# A nanobody against an HK97 gp10 family phage protein

The target, an HK97 gp10 family phage protein: MIKVEKTADTLFRGIDNMMAGAKEDYIKMSTVGGKELSGYSKEQVDGWDDKIKVKAGQKYIKIVHDTGVFAFVNIHDNAKFKKGDIFKAAGYNKPALNSARGNVLEGNYYIQWQGPLYMDSQRRLRG

The starting nanobody (VHH): EVQLVESGGGLVQPGGSLTLSCAASGFTIKYYSMAWYRQAPGKKRELVAGIGSSRSTKYMDSVKGRFTISRDNAKNSVYLQMNSLRAEDTAVYYCATSYNYDVPLSPSDYQLWGQGTLVTVSS

The two are predicted to dock like this:
């Protein structure tokens, strides 16, 4: 996993930071001791960005990687959540609204190449 | 700061050509659809051409076969090649970005806009 420390002033930059973290996590997992990418892992890294699809609804931006939902990002402040809050999926078109897993504008959250951490892992790591 | 900056507008005679460029900064365009809109005086802003993150394209009917949209993700830029220009193509041309990977048809689905570049087609 990678800790995304950078803040962002827009959702565009915040999503950039999150997805760069995810790609970095994949590269880190795929390269041990500074070894070069090769074969399958090089193909995955070279095609990483082409697998990312971003789709905005009225409340959430859905980010898909390959065939699965990577995360949802909250577009506007509301009573419970802030603009930029990161959610896991509860379904292909439905965020898990039990808790935010970080915030792309605030930074200082952990990300994996598969998506945001589970709520217990994020809370434990932030302490 | 995130921004889109258009360039390449100018005065051209009917039948002429221009290439518009849109440079993005502060974010990468590779995940998003990009579009060119235009607005003539007294008219609503209208979609001219769009290009999705997977490079699928849309064109308004009156520009099909004359205009070509392209993207260069390595240069973080989008281009509009305009050929066989007509007087009715005279407008301010705007570059825009949407959170959507495919090209939305409504201007309300685009969250970031450039300042525009003027294209004048006149004899």
């Amino acid at each position: 996993m990678i800790k995304v420390e950078k803040t962002a002033d827009t959702l565009f930059r915040g999503i950039d930071n999150m997805m760069a973290g995810a790609k970095e996590d994949y590269i880190k997992m795929s390269t041990v001791g500074g070894k070069e990418l090769s074969g399958y892992s090089k193909e995955q890294v070279d095609g990483w960005d082409d697998k990312i699809k971003v789709k905005a609804g009225q409340k959430y931006i859905k980010i898909v990687h390959d065939t699965g939902v990577f995360a949802f990002v909250n577009i506007h402040d509301n009573a419970k959540f802030k603009k930029g809050d990161i959610f896991k999926a509860a379904g292909y078109n439905k965020p898990a609204l039990n808790s935010a897993r970080g915030n792309v504008l605030e930074g200082n959250y952990y990300i994996q190449w598969q998506g945001p951490l589970y709520m217990d892992s994020q809370r434990r790591l932030r302490g | 700061e995130v921004q889109l900056v258009e360039s390449g507008g100018g005065l051209v005679q009917p039948g002429g050509s221009l290439t518009l460029s849109c440079a993005a900064s502060g974010f990468t365009i590779k995940y998003y659809s990009m579009a060119w809109y235009r607005q003539a005086p007294g008219k609503k802003r209208e979609l001219v051409a769009g290009i999705g993150s997977s490079r699928s394209t849309k064109y308004m009917d009156s520009v099909k076969g004359r205009f070509t949209i392209s993207r260069d993700n390595a240069k973080n830029s989008v281009y509009l090649q305009m050929n066989s220009l007509r007087a009715e193509d005279t407008a301010v041309y705007y570059c825009a970005t949407s959170y959507n990977y495919d090209v939305p048809l409504s201007p309300s689905d685009y969250q970031l806009w450039g300042q525009g570049t003027l294209v004048t087609v006149s004899s």

The site combined a helical face of the target, bearing Leu11, Phe12, Asp16 and Met19, with a strand running from Ile52 to Ala56 and the nearby Asp49 and Ile61. In the starting complex, side chains from the nanobody's CDR1 and CDR3 loops surrounded target Phe12. CDR1 also reached the two aspartates, while CDR3 lay along the strand and its lysines, Lys53 and Lys55. Residues are numbered sequentially along each chain, without an antibody numbering scheme.

All structures and outcomes here were computed, and none was measured in the laboratory. Each trial made one mutation in the best nanobody so far, called the parent, and was judged against it.

## The nonpolar patch and its acidic border

Trial 1, Thr97Trp in CDR3, ranked far worse than the starting design. The small threonine had rested against target Phe12, and with tryptophan in its place the model could no longer position the nanobody reliably. Several binder side chains already shared that ring, so there was probably no room for an indole.

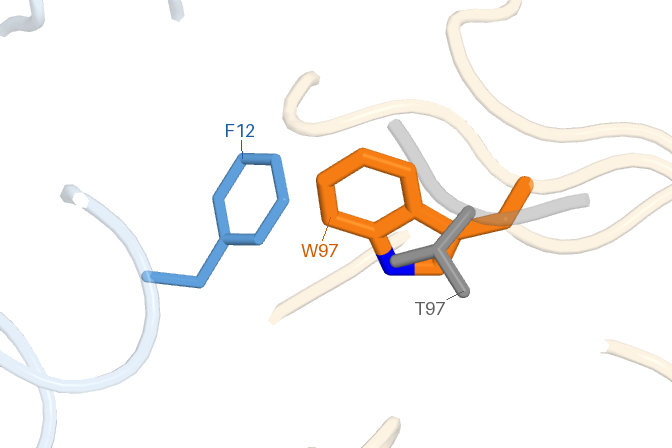
Thr97Trp beside target Phe12, with the old side chain in gray, the new one in orange and the target in blue. The close-ups each come from a single predicted structure, whose polar contacts are dashed; some don't hold up in repeat predictions, and the text doesn't count them.

In trial 2, Tyr99Thr made binding much less likely, by the model. This CDR3 tyrosine had spanned target Leu11, Phe12, Ala56 and Ile61, bridging helix and strands. The mutant gave no dependable complex to inspect, but a short, branched threonine could hardly have covered the same nonpolar surface.

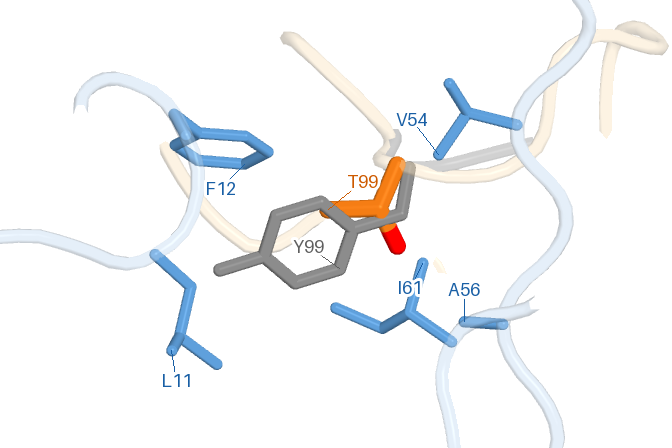
Tyr99Thr with target Leu11, Phe12, Val54, Ala56 and Ile61.

Trial 3 placed Tyr31His in CDR1, and predicted affinity was far lower. The tyrosine had lain against target Met19, Asp49 and Ile52 while hydrogen bonding to Asp49. With histidine, the docking became uncertain. Its smaller, more polar ring may have been unable to fill the space and reach the carboxylate at once.

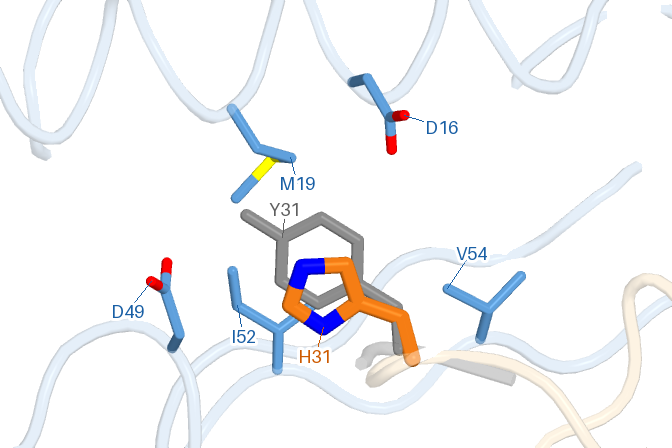
Tyr31His with target Asp16, Met19, Asp49, Ile52 and Val54.

Tyr31Arg, in trial 4, also ranked far worse. Arginine could in principle have paired with target Asp49, yet no trustworthy arrangement of the two proteins emerged. Together, the two replacements suggested that a polar partner for the aspartate was insufficient, and that the tyrosine ring against target Met19 and Ile52 mattered too.

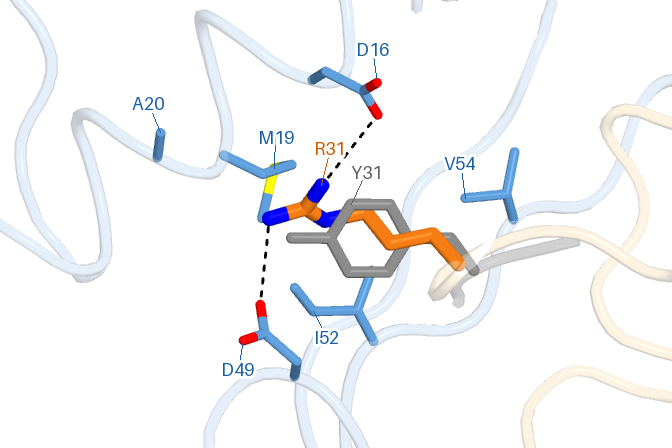
Tyr31Arg among target residues including Asp16, Met19, Asp49 and Ile52.

## The strand edge and the CDR2 flank

Trial 5, Tyr101Phe in CDR3, left the ranking about where it was, and the parent was retained. Either ring leaned on target Lys53, and the main chain of residue 101 kept its hydrogen bond to the main chain of target Val54. The tyrosine hydroxyl therefore seemed to contribute little.

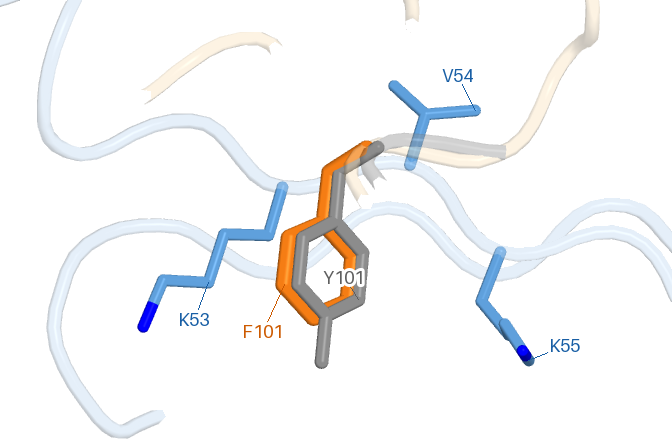
Tyr101Phe alongside target Lys53, Val54 and Lys55.

With Arg55Asp in CDR2, trial 6 lowered the predicted affinity. Neither residue made a lasting contact with the target. Elsewhere, binder Thr28 exchanged its packing against target Asp16 for a hydrogen bond. These contacts did not readily explain the loss, although the charge reversal may have been unfavorable at longer range, near target Asp50.

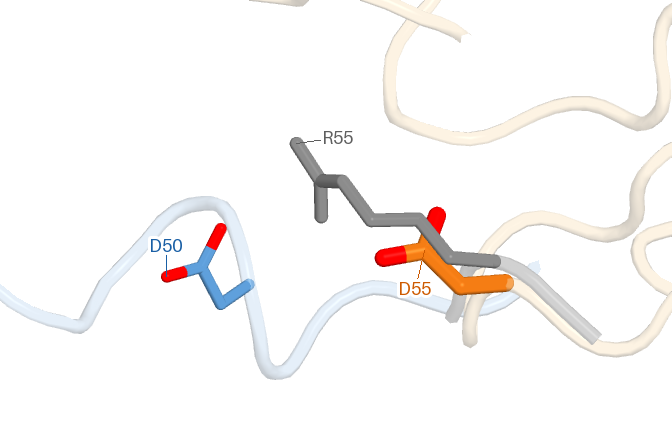
Arg55Asp in the nanobody, shown with target Asp50.

## Side chains along the helix and strand

Phe27Ile, the CDR1 mutation of trial 7, ranked far below the parent. The binder's phenylalanine had met target Phe12 ring to ring, and the isoleucine variant had no well-defined placement on the target. Hydrophobicity alone was apparently inadequate here, perhaps because a branched aliphatic group lacks the reach and flat face of an aromatic ring.

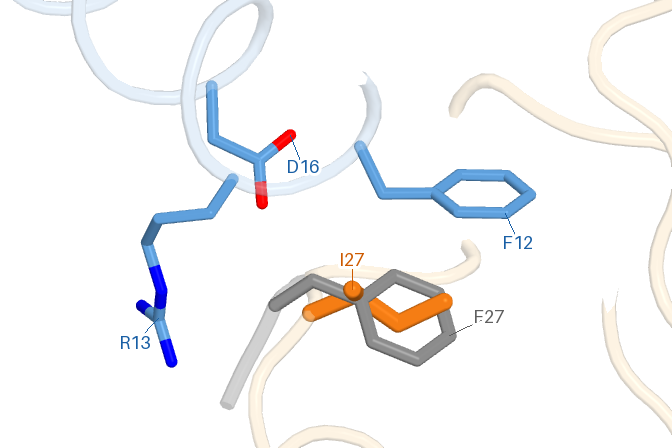
Phe27Ile with target Phe12, Arg13 and Asp16.

Trial 8 introduced Tyr101Ala, which left predicted affinity essentially unchanged and was not carried forward. Alanine still touched target Lys53 and preserved the backbone bond to Val54. Binder Ser54 gained a hydrogen bond to target Lys53, while binder Asp102 lost its salt bridge to target Lys55 and binder Glu1 approached the like-charged target Asp9. The ring at 101 appeared dispensable, though these shifts may have offset one another.

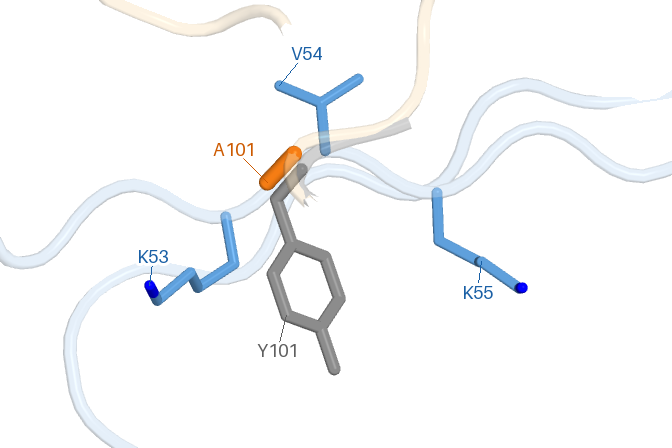
Tyr101Ala alongside target Lys53, Val54 and Lys55.

In trial 9, Phe27Trp ranked better, and this variant became the parent. Tryptophan maintained the contact with target Phe12, and a backbone hydrogen bond appeared between binder Tyr99 and target Ala56. Set beside the isoleucine result, this suggested that position 27 benefited from a broad aromatic surface, which may also have helped CDR3 settle against the strand.

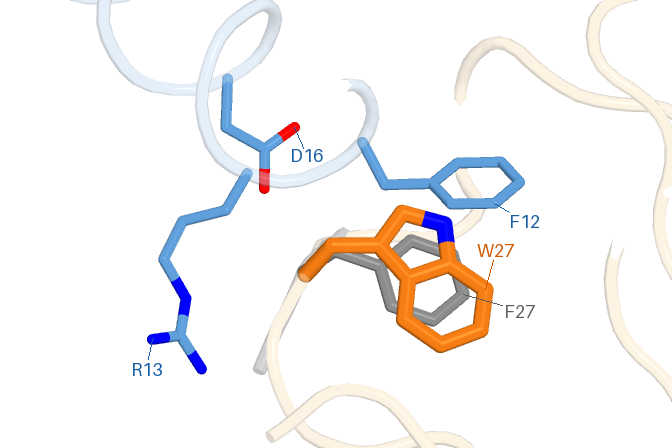
Phe27Trp with target Phe12, Arg13 and Asp16.

Tyr32Ala, made in CDR1 in trial 10, sharply lowered the predicted affinity. Tyrosine had touched both Phe12 and Val54 of the target, whereas alanine held no consistent contact. Binder Tyr99 gained a hydrogen bond to the backbone of target Phe12, but the salt bridge from binder Asp102 to target Lys55 disappeared. A methyl group probably left a gap beside the target's phenyl ring.

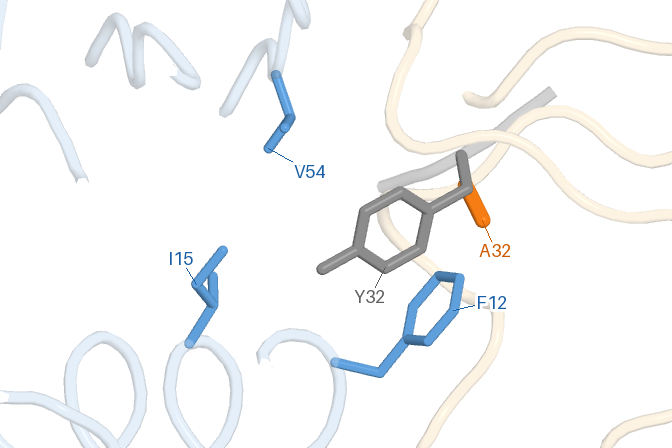
Tyr32Ala with target Phe12, Ile15 and Val54.

Trial 11, Asp102Val in CDR3, gave a nanobody that the model judged less likely to bind. Valine could not replace the salt bridge to target Lys55 and found no stable partner of its own. The backbone bond between binder Tyr99 and target Ala56 was lost as well, so the penalty may have reflected both the missing charge and a shift in the loop.

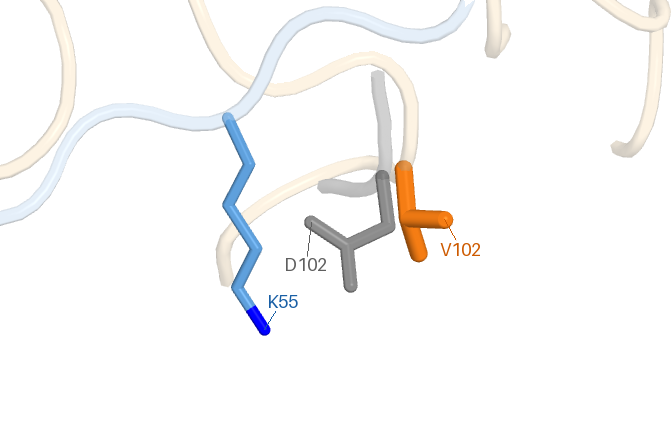
Asp102Val opposite target Lys55.

Trial 12 made Tyr101Ser, and predicted affinity rose, so Ser101 joined Trp27 in the parent. Serine retained the contact with target Lys53 and the main-chain bond to Val54, and its hydroxyl added a hydrogen bond to the Val54 backbone. Binder Ser54 also bonded to target Lys53, while the backbone bond from binder Tyr99 to target Ala56 and the salt bridge from binder Asp102 were lost. Alanine had produced the same Ser54 bond without benefit in the earlier parent, which pointed to the short hydroxyl side chain at 101 as the likely advantage.

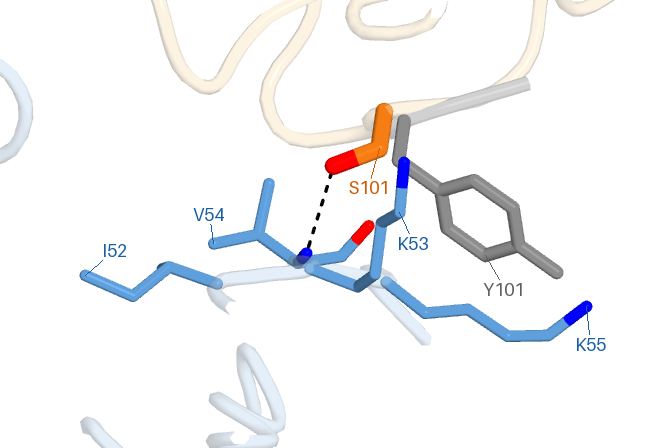
Tyr101Ser alongside target Ile52, Lys53, Val54 and Lys55.

Trp27Tyr ranked worse in trial 13. Tyrosine still lay against target Phe12, so the partner was the same and the contacts alone did not account for the difference. The larger, less polar surface of the indole plausibly covered this part of the helix better than a phenol did.

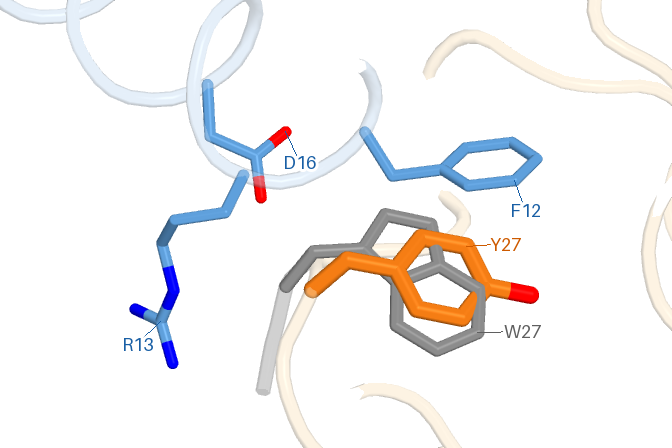
Trp27Tyr with target Phe12, Arg13 and Asp16.

## Around the target's Lys53 and Lys55

In trial 14, the CDR2 mutation Ser54Tyr reduced the modelled likelihood of binding. Serine's hydrogen bond to target Lys53 gave way to bonds with the backbone of target Asp50 and Ile52, along with packing against Asp50. Extra contacts were thus no guarantee of a better rank. They may have been worth less than the lysine bond, or the bulky ring may have been awkward to accommodate.

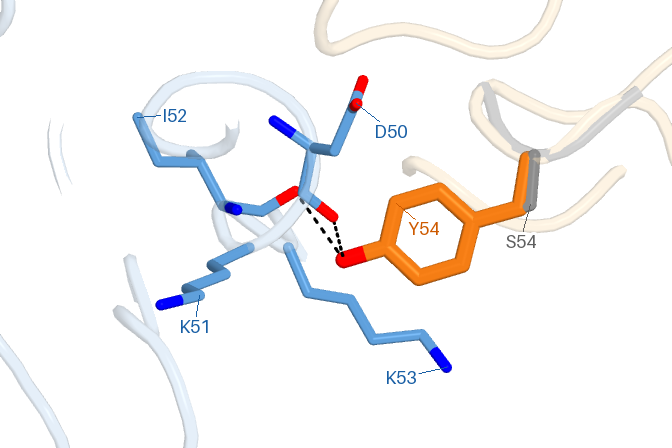
Ser54Tyr with target Asp50, Lys51, Ile52 and Lys53.

Ser101Asp followed in trial 15 and had lower predicted affinity. Aspartate kept the Lys53 contact and the main-chain bond to target Val54, and both it and binder Asp102 formed salt bridges with target Lys55. Binder Asn100 also came to rest on target Ala56. However, the serine hydroxyl's bond to the strand was gone, as was the bond from binder Ser54 to target Lys53. Ion pairs at a protein surface compete with water, and here they apparently did not repay those losses.

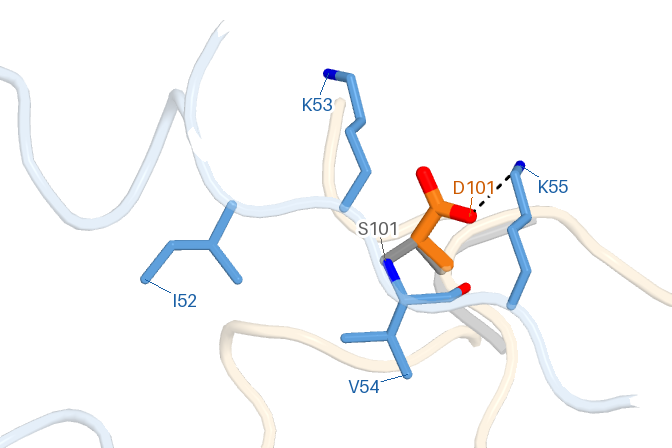
Ser101Asp alongside target Ile52, Lys53, Val54 and Lys55.

## Between the target's Phe12 and the strand

Trial 16, Tyr99Ala, ranked below the parent. Alanine still touched target Phe12 and made a backbone hydrogen bond with Ala56, but it no longer reached Leu11 or Ile61. This supported the idea that the large ring served to cover the nonpolar patch. The penalty was milder than with threonine, although the different parents prevented a direct comparison.

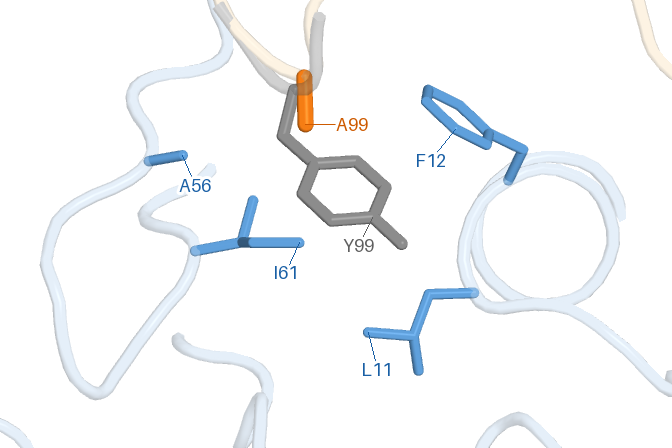
Tyr99Ala with target Leu11, Phe12, Ala56 and Ile61.

With Ser101Glu in trial 17, predicted affinity fell steeply. Glutamate lay against target Lys55 and formed a salt bridge with it, but gave up the Lys53 contact and all hydrogen bonding to Val54. CDR1 shifted too: binder Lys30 switched from target Asp49 to Asp50, and binder Tyr31 gained contact with target Val54 while losing Met19 and its hydrogen bond to Asp49. The longer acid seemed to pair with the lysine at the expense of the wider interface.

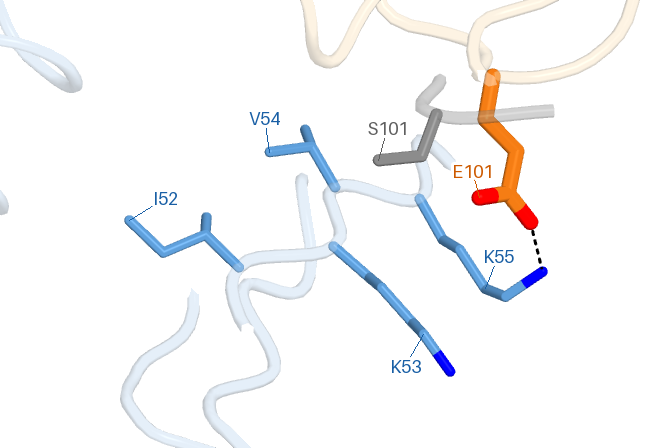
Ser101Glu alongside target Ile52, Lys53, Val54 and Lys55.

Trial 18 introduced Tyr32Asn, which ranked better and was kept. Asparagine stayed against target Phe12 while giving up Val54. Binder Trp27 now also lay against target Arg13, and binder Leu112 regained a contact with target Phe12 seen in the starting complex. Given the alanine result, position 32 seemed to need enough length to reach the phenyl ring, and a residue smaller than tyrosine may have let its neighbors fit more closely.

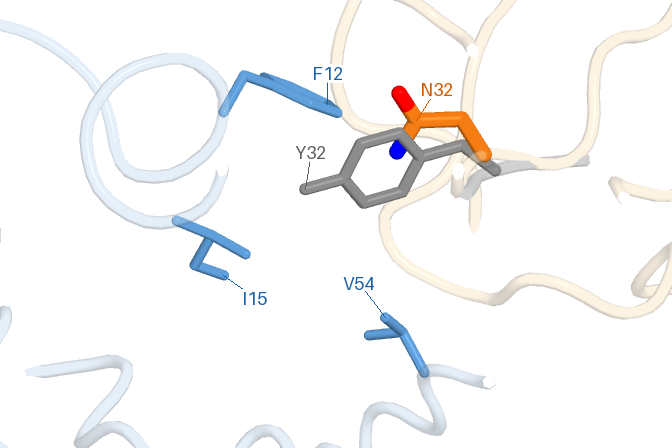
Tyr32Asn with target Phe12, Ile15 and Val54.

## The interface as a whole

The best design carried Phe27Trp + Tyr32Asn + Tyr101Ser. It ranked far better than the starting nanobody, and its interface was predicted with confidence.

Its sequence: EVQLVESGGGLVQPGGSLTLSCAASGWTIKYNSMAWYRQAPGKKRELVAGIGSSRSTKYMDSVKGRFTISRDNAKNSVYLQMNSLRAEDTAVYYCATSYNSDVPLSPSDYQLWGQGTLVTVSS

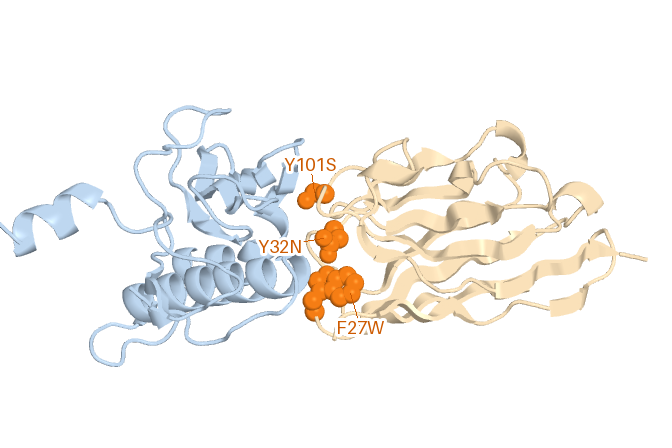
The whole final complex, with the target in pale blue, the nanobody in pale orange and the side chains that differ from the start as orange spheres.

The predictions favored a binder that enclosed target Phe12 with side chains of well-matched size. That meant a broad aromatic at 27, with tryptophan the best of those tried, a medium-sized asparagine at 32, a compact threonine at 97, and a tyrosine at 99 that extended to target Leu11 and Ile61. They also favored Tyr31, whose ring and hydroxyl suited the mixed surface of target Met19, Ile52 and Asp49. Binder Thr28, Lys30 and Asn100 supplied polar contacts to target Asp16, Asp49 and Ala56, respectively, although no mutation tested their importance.

Along the strand, the model preferred hydrogen bonds from small residues, with Ser101 meeting the backbone of target Val54 and Ser54 meeting target Lys53. Aspartate outranked valine at 102, but its salt bridge was absent from the best design and so appeared inessential. The changes to avoid, by these predictions, were a bulky ring at 54 or 97, loss of the aromatic ring at 27 or 99, histidine or arginine at 31, truncation to alanine at 32, charge reversal at binder position 55, and an acid at 101, even though it could pair with target Lys55.